# Interface mutations in an antibody Fv against a Tagabacteria translational repressor

An arginine on a helix of the target, surrounded by all three CDR loops of the starting antibody's heavy chain, was the site's most distinctive residue. The target was the cytotoxic translational repressor of a toxin-antitoxin stability system from Candidatus Tagabacteria, or possibly one domain of it.

Target sequence: MDRINKFLKSLSLSRRKEIRVLVERILKKDLINLDCKKLRGFSDIYRVRQGKIRIIFQKNIKEKNMIIVIKNRKEGTYKFSKKGP

Starting Fv: VH: QVQLQQSGAELARPGASVKLSCKASGYTFTRYEISWVKQRTGQGLEWIGENALLFNSTYHNEKFRGKATLTADKSSSTAYVQLSSLTSEDSAVYFCARDTDHSALAYWGQGTLVTVSA VL: DVLMTQTPLSLPVSLGDQASISCRSSQSLLDDDGNNYLEWYLQKPGQSPKLLIYKASNRASGVPDRFSGSGSGTDFTLKISRVEAEDLGVYYCFQLLFSPATFGGGTKLEIK

All structures were modeled, so every binding effect is a prediction. Binder residues are marked heavy or light and numbered sequentially along each chain. Each variant was built on, and compared with, the best design so far, called the template.

## Heavy Glu33 to Thr and heavy Ala52 to Phe

With heavy Glu33 to Thr and Ala52 to Phe, the binder's predicted hold on the target tightened. In CDR-H2, Ala52 had made no lasting contact, whereas Phe52 lay against target Leu8, Arg16 and Arg20. Position 33 in CDR-H1 only grazed target Arg20 with either residue. The ring plausibly filled space beside the leucine and the arginines' aliphatic stems, although neither mutation was tested alone. Both entered the template.

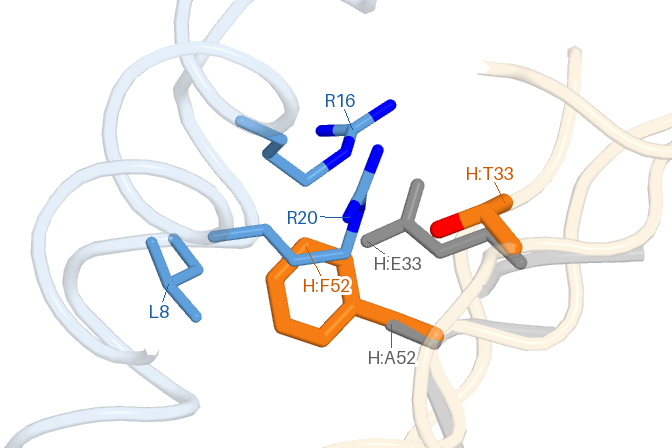
Heavy Ala52 to Phe and Glu33 to Thr, with old side chains in gray, new ones in orange, and target Leu8, Arg16 and Arg20 in blue. The close-ups each come from a single predicted structure, whose polar contacts are dashed; the discussion ignores those that don't recur across predictions.

## Heavy Arg31 to Ser

The heavy Arg31 to Ser variant was predicted to bind more tightly than the template. This CDR-H1 arginine had formed a salt bridge with target Glu24 but also sat near the positive target Lys28. Serine kept the backbone hydrogen bond to target Arg20, and relief from repulsion may have outweighed the lost salt bridge. The mutation was carried forward.

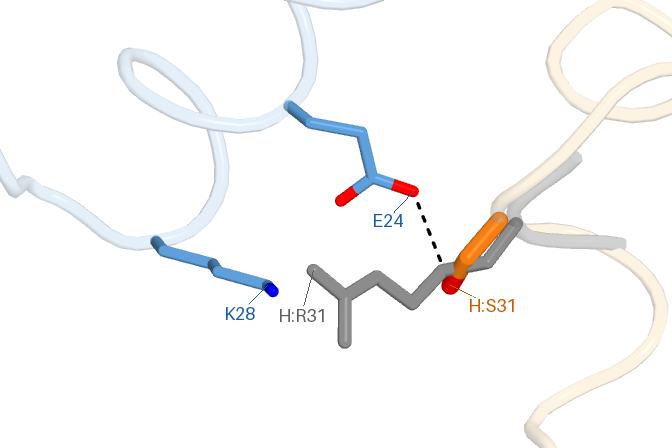
Heavy Arg31 to Ser beside target Glu24 and Lys28.

## Light Leu96 to Ile and light Leu97 to Lys

After light Leu96 to Ile and Leu97 to Lys, predicted binding remained comparable. In CDR-L3, isoleucine preserved leucine's packing against target Leu13 and Ser14 and its backbone hydrogen bonds to Ser14. Light position 97 still bonded to target Ser12 through the backbone, which may explain its tolerance of a charge. The template was retained.

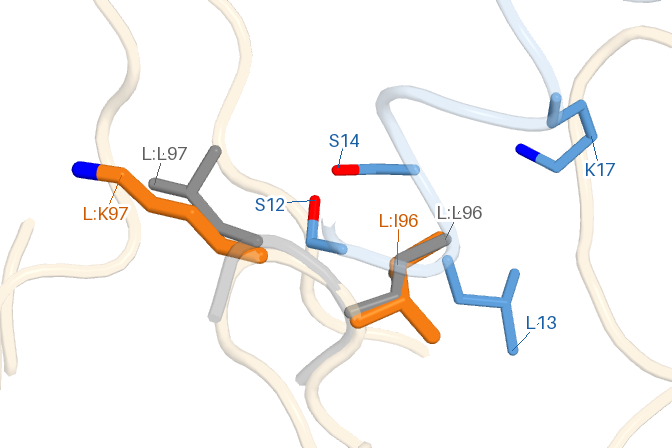
Light Leu96 to Ile and Leu97 to Lys with target Ser12, Leu13, Ser14 and Lys17.

## Light Leu96 to Tyr

With light Leu96 to Tyr included, the binder was expected to track the template closely. Tyrosine reproduced the packing and backbone bonding at target Leu13 and Ser14. The position apparently had room for a ring but gained nothing from it, and leucine stayed.

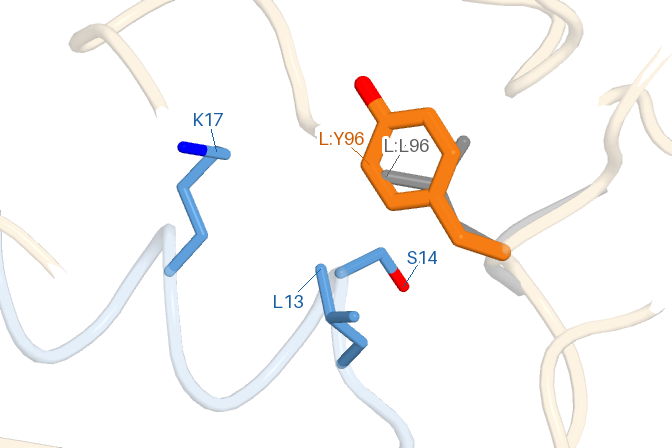
Light Leu96 to Tyr with target Leu13, Ser14 and Lys17.

## Light Leu96 to Asn and light Leu97 to Lys

For light Leu96 to Asn with Leu97 to Lys, the computed verdict was much worse binding. Asn96 scarcely reached target Leu13 and Ser14, its backbone bonds to Ser14 were gone, and the binder shifted, with light Lys97 now bonding to the target Leu13 backbone. Because Lys97 had been tolerated alongside Ile96, asparagine was implicated, probably being too small and polar to cover the target leucine. The variant was discarded.

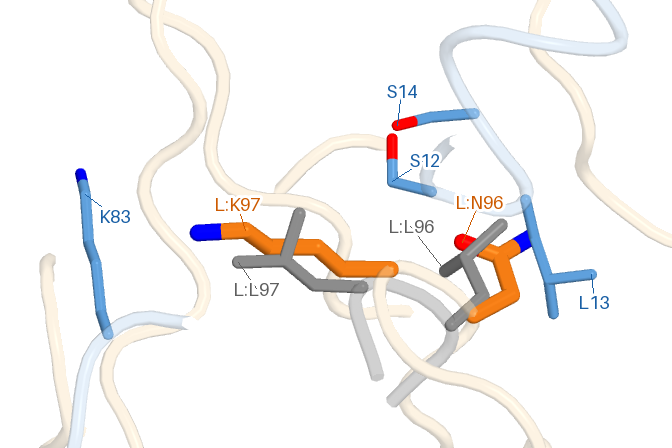
Light Leu96 to Asn and Leu97 to Lys near target Ser12, Leu13, Ser14 and Lys83, with the old binder superposed on the new pose.

## Heavy Phe55 to Lys and light Asp31 to Thr

With heavy Phe55 to Lys and light Asp31 to Thr, the modeled hold loosened greatly. In the template, Phe55 of CDR-H2 nestled among target Met1, Ile4, Leu8, Val23 and Ile70, while Asp31 of CDR-L1 paired with target Arg15. The variant could not be placed reliably, leaving its contacts unknown. A charge in that hydrophobic patch would probably be costly, although the mutations were not separated. Neither was kept.

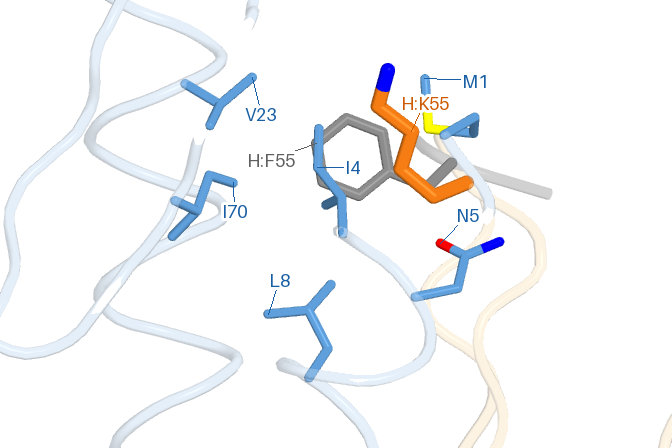
Heavy Phe55 to Lys, superposed on the template pose, with target Met1, Ile4, Leu8, Val23 and Ile70.

## Heavy Glu50 to Leu and heavy Asp99 to Trp

The variant with heavy Glu50 to Leu and Asp99 to Trp was predicted to bind far less tightly than the template. Glu50 in CDR-H2 had formed a salt bridge with target Arg16, and Asp99 in CDR-H3 had paired with target Arg20 while touching Lys17. No dependable pose emerged, but hydrophobic replacements presumably left this basic helix short of countercharges. Both acids stayed.

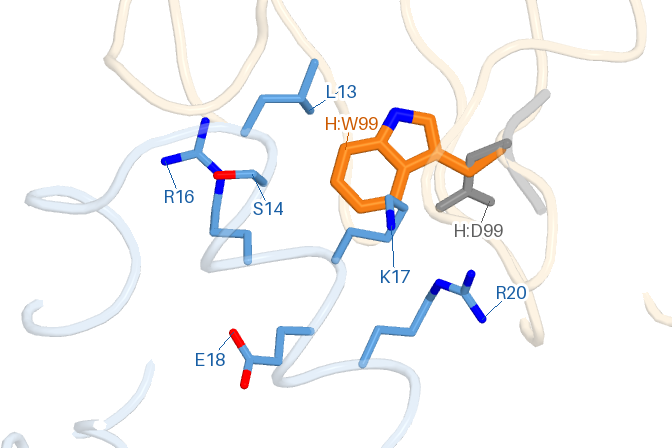
Heavy Asp99 to Trp, superposed on the template pose, near target Arg16, Lys17 and Arg20.

## Heavy Leu54 to Phe and light Asp32 to Asn

After heavy Leu54 to Phe and light Asp32 to Asn, predicted binding deteriorated sharply. In CDR-H2, phenylalanine met target Arg20, Val23 and Glu24 as leucine had. In CDR-L1, the neutral amide gave up aspartate's salt bridge with target Lys52, and elsewhere heavy Asp101 came near the similarly charged target Glu24. Poorer electrostatics, crowding by the ring, or both could have been responsible. The template was unchanged.

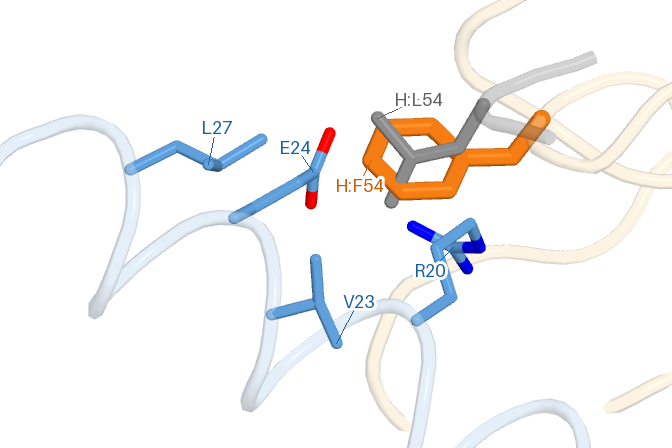
Heavy Leu54 to Phe with target Arg20, Val23, Glu24 and Leu27.

## Heavy Tyr59 to Trp and light Leu97 to Met

Carrying heavy Tyr59 to Trp and light Leu97 to Met, the binder was expected to underperform the template by a wide margin. Tyr59 in CDR-H2 had rested against target Leu8, Lys9 and Arg16, and tryptophan no longer reached Leu8. Methionine preserved the backbone bond to target Ser12, so the contacts pointed tentatively to the larger ring. Neither mutation was adopted.

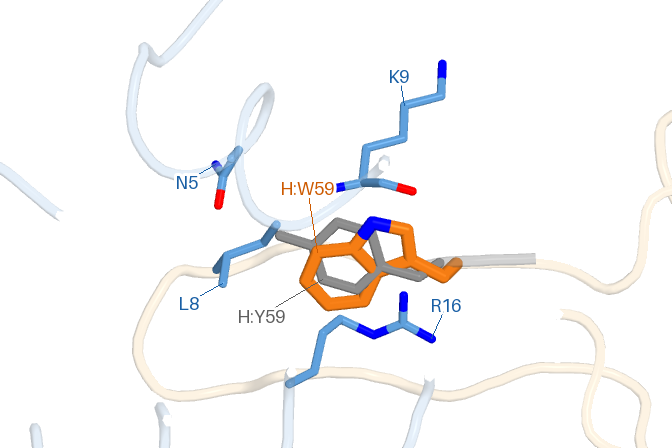
Heavy Tyr59 to Trp with target Asn5, Leu8, Lys9 and Arg16.

## Heavy Tyr59 to Trp and heavy Asp99 to Ser

For heavy Tyr59 to Trp with Asp99 to Ser, the predicted verdict was much weaker binding. The pose was too uncertain to assign new contacts. Serine lacked the charge that had paired with target Arg20, which may have compounded a poor fit of tryptophan near target Leu8. The variant was set aside.

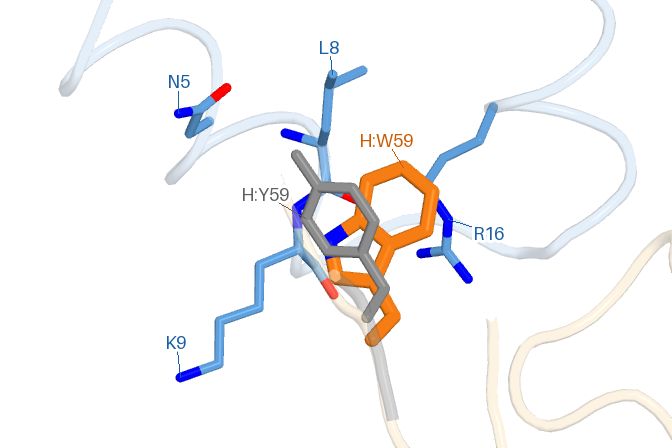
Heavy Tyr59 to Trp, superposed on the template pose, with target Asn5, Leu8, Lys9 and Arg16.

## Heavy Tyr59 to Trp

With heavy Tyr59 to Trp alone, the predicted hold loosened greatly. The indole again touched target Lys9 and Arg16 but lost tyrosine's contact with Leu8. This mutation was therefore sufficient for a large penalty, perhaps because the fused rings could not settle where a single ring had. Tyrosine was retained.

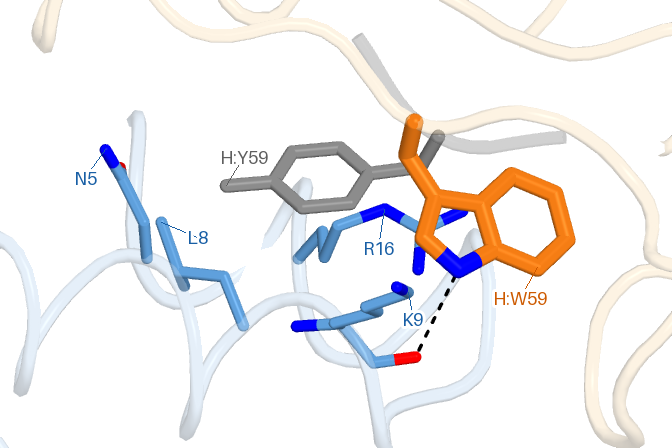
Heavy Tyr59 to Trp beside target Asn5, Leu8, Lys9 and Arg16.

## Light Asp31 to Ser and light Leu97 to Phe

The variant with light Asp31 to Ser and Leu97 to Phe was predicted to bind about as tightly as the template. Serine lost the salt bridge to target Arg15, while phenylalanine kept the backbone bond to target Ser12. That bridge appeared dispensable, unless the phenylalanine offset its loss. The template stood.

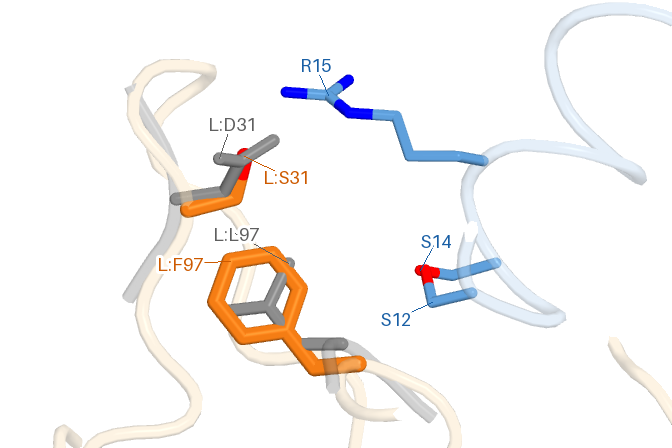
Light Leu97 to Phe and Asp31 to Ser with target Ser12, Ser14 and Arg15.

## Heavy Tyr59 to Phe and heavy Asp99 to Ser

After heavy Tyr59 to Phe and Asp99 to Ser, computed binding deteriorated severely. Phenylalanine maintained the packing against target Leu8, Lys9 and Arg16, but serine lost contact with target Lys17 and only brushed Arg20. The missing salt bridge seemed the likelier cause, although a role for the tyrosine hydroxyl was not excluded. Both mutations were dropped.

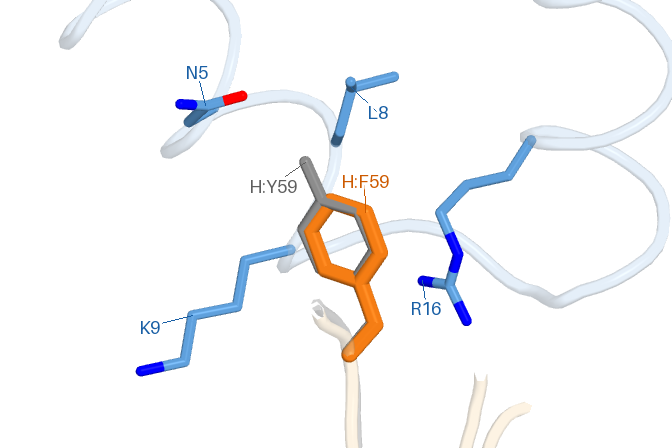
Heavy Tyr59 to Phe with target Asn5, Leu8, Lys9 and Arg16.

## Heavy Leu54 to Val and light Leu97 to Lys

With heavy Leu54 to Val and light Leu97 to Lys included, the binder was expected to outbind the template. Valine touched target Val23 but no longer Arg20 or Glu24, and lysine kept the backbone bond to target Ser12. Heavy Phe55 now also reached target Ile67, and light Ser99 hydrogen-bonded to the target Leu11 backbone. A smaller neighbor may have let Phe55 seat more deeply, but neither mutation was isolated. Both joined the template.

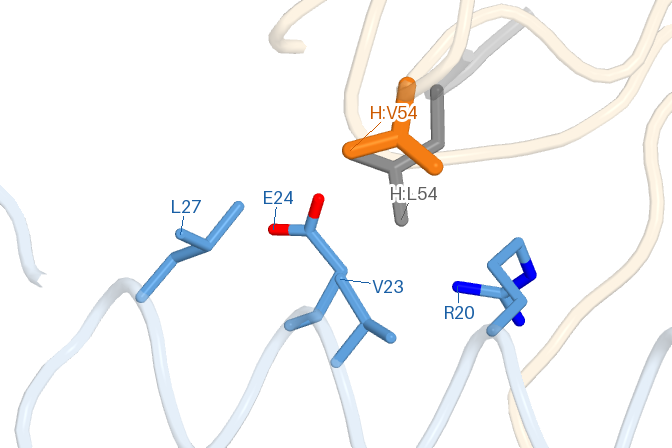
Heavy Leu54 to Val with target Arg20, Val23, Glu24 and Leu27.

## Heavy Ala104 to Leu and heavy Leu105 to Phe

For heavy Ala104 to Leu with Leu105 to Phe, the modeled verdict was worse binding. In CDR-H3, Leu104 pressed against target Leu13, which alanine had only skimmed, while position 105 made no sustained contact before or after. Heavy Ser103 lost its backbone hydrogen bond to target Lys17, suggesting that the added bulk disturbed the loop. The pair was not kept.

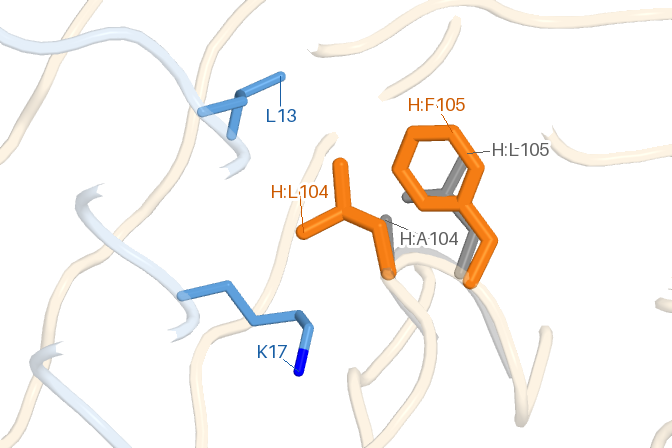
Heavy Ala104 to Leu and Leu105 to Phe with target Leu13 and Lys17.

## Heavy His102 to Phe and light Leu96 to Gly

With heavy His102 to Phe and light Leu96 to Gly, the predicted hold became far looser. His102 in CDR-H3 had grazed target Lys17, and phenylalanine found no stable partner. Glycine kept a backbone bond to target Ser14 but lost the packing against Leu13 and Ser14, and heavy Trp47 also left target Leu13. Uncovering that leucine was a plausible cause, although heavy Thr100 and Asp101 lost contacts too. Neither mutation was retained.

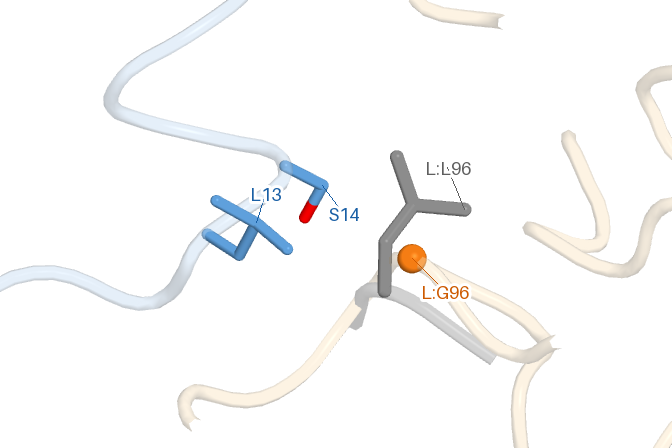
Light Leu96 to Gly with target Leu13 and Ser14.

## The resulting design

The best design combined heavy Arg31 to Ser, Glu33 to Thr, Ala52 to Phe and Leu54 to Val with light Leu97 to Lys. Its interface was modeled with confidence, and it was predicted to bind far better than the starting Fv.

Final Fv: VH: QVQLQQSGAELARPGASVKLSCKASGYTFTSYTISWVKQRTGQGLEWIGENFLVFNSTYHNEKFRGKATLTADKSSSTAYVQLSSLTSEDSAVYFCARDTDHSALAYWGQGTLVTVSA VL: DVLMTQTPLSLPVSLGDQASISCRSSQSLLDDDGNNYLEWYLQKPGQSPKLLIYKASNRASGVPDRFSGSGSGTDFTLKISRVEAEDLGVYYCFQLKFSPATFGGGTKLEIK

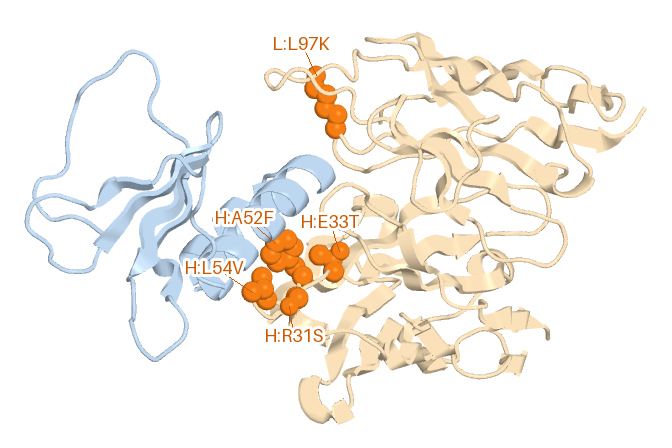
The whole final complex, with the target in pale blue, the binder in pale orange and side chains that differ from the start as orange spheres.

## What the predictions favored

The predictions favored acidic residues facing the target's basic helix, with heavy Glu50 at target Arg16 and heavy Asp99 and Asp101 at target Arg20. Alongside these, they favored single aromatic rings at heavy 52, 55 and 59 around target Leu8, with Phe55 occupying the hydrophobic patch. A small neutral residue suited heavy 31, and a compact aliphatic one at heavy 54 accompanied a gain.

At target Leu13 and Ser14, light 96 appeared to need a substantial nonpolar surface, which Leu, Ile or Tyr supplied. Light 97, bonding through the backbone, accepted varied side chains, and the charge at light 31 seemed optional.

The clearest choices to avoid were Trp at heavy 59 and Asn at light 96. Paired mutations also argued, less directly, against Gly at light 96, Lys at heavy 55, extra bulk at heavy 54, 104 or 105, and removal of the acids at heavy 50, light 32 and, most consistently, heavy 99.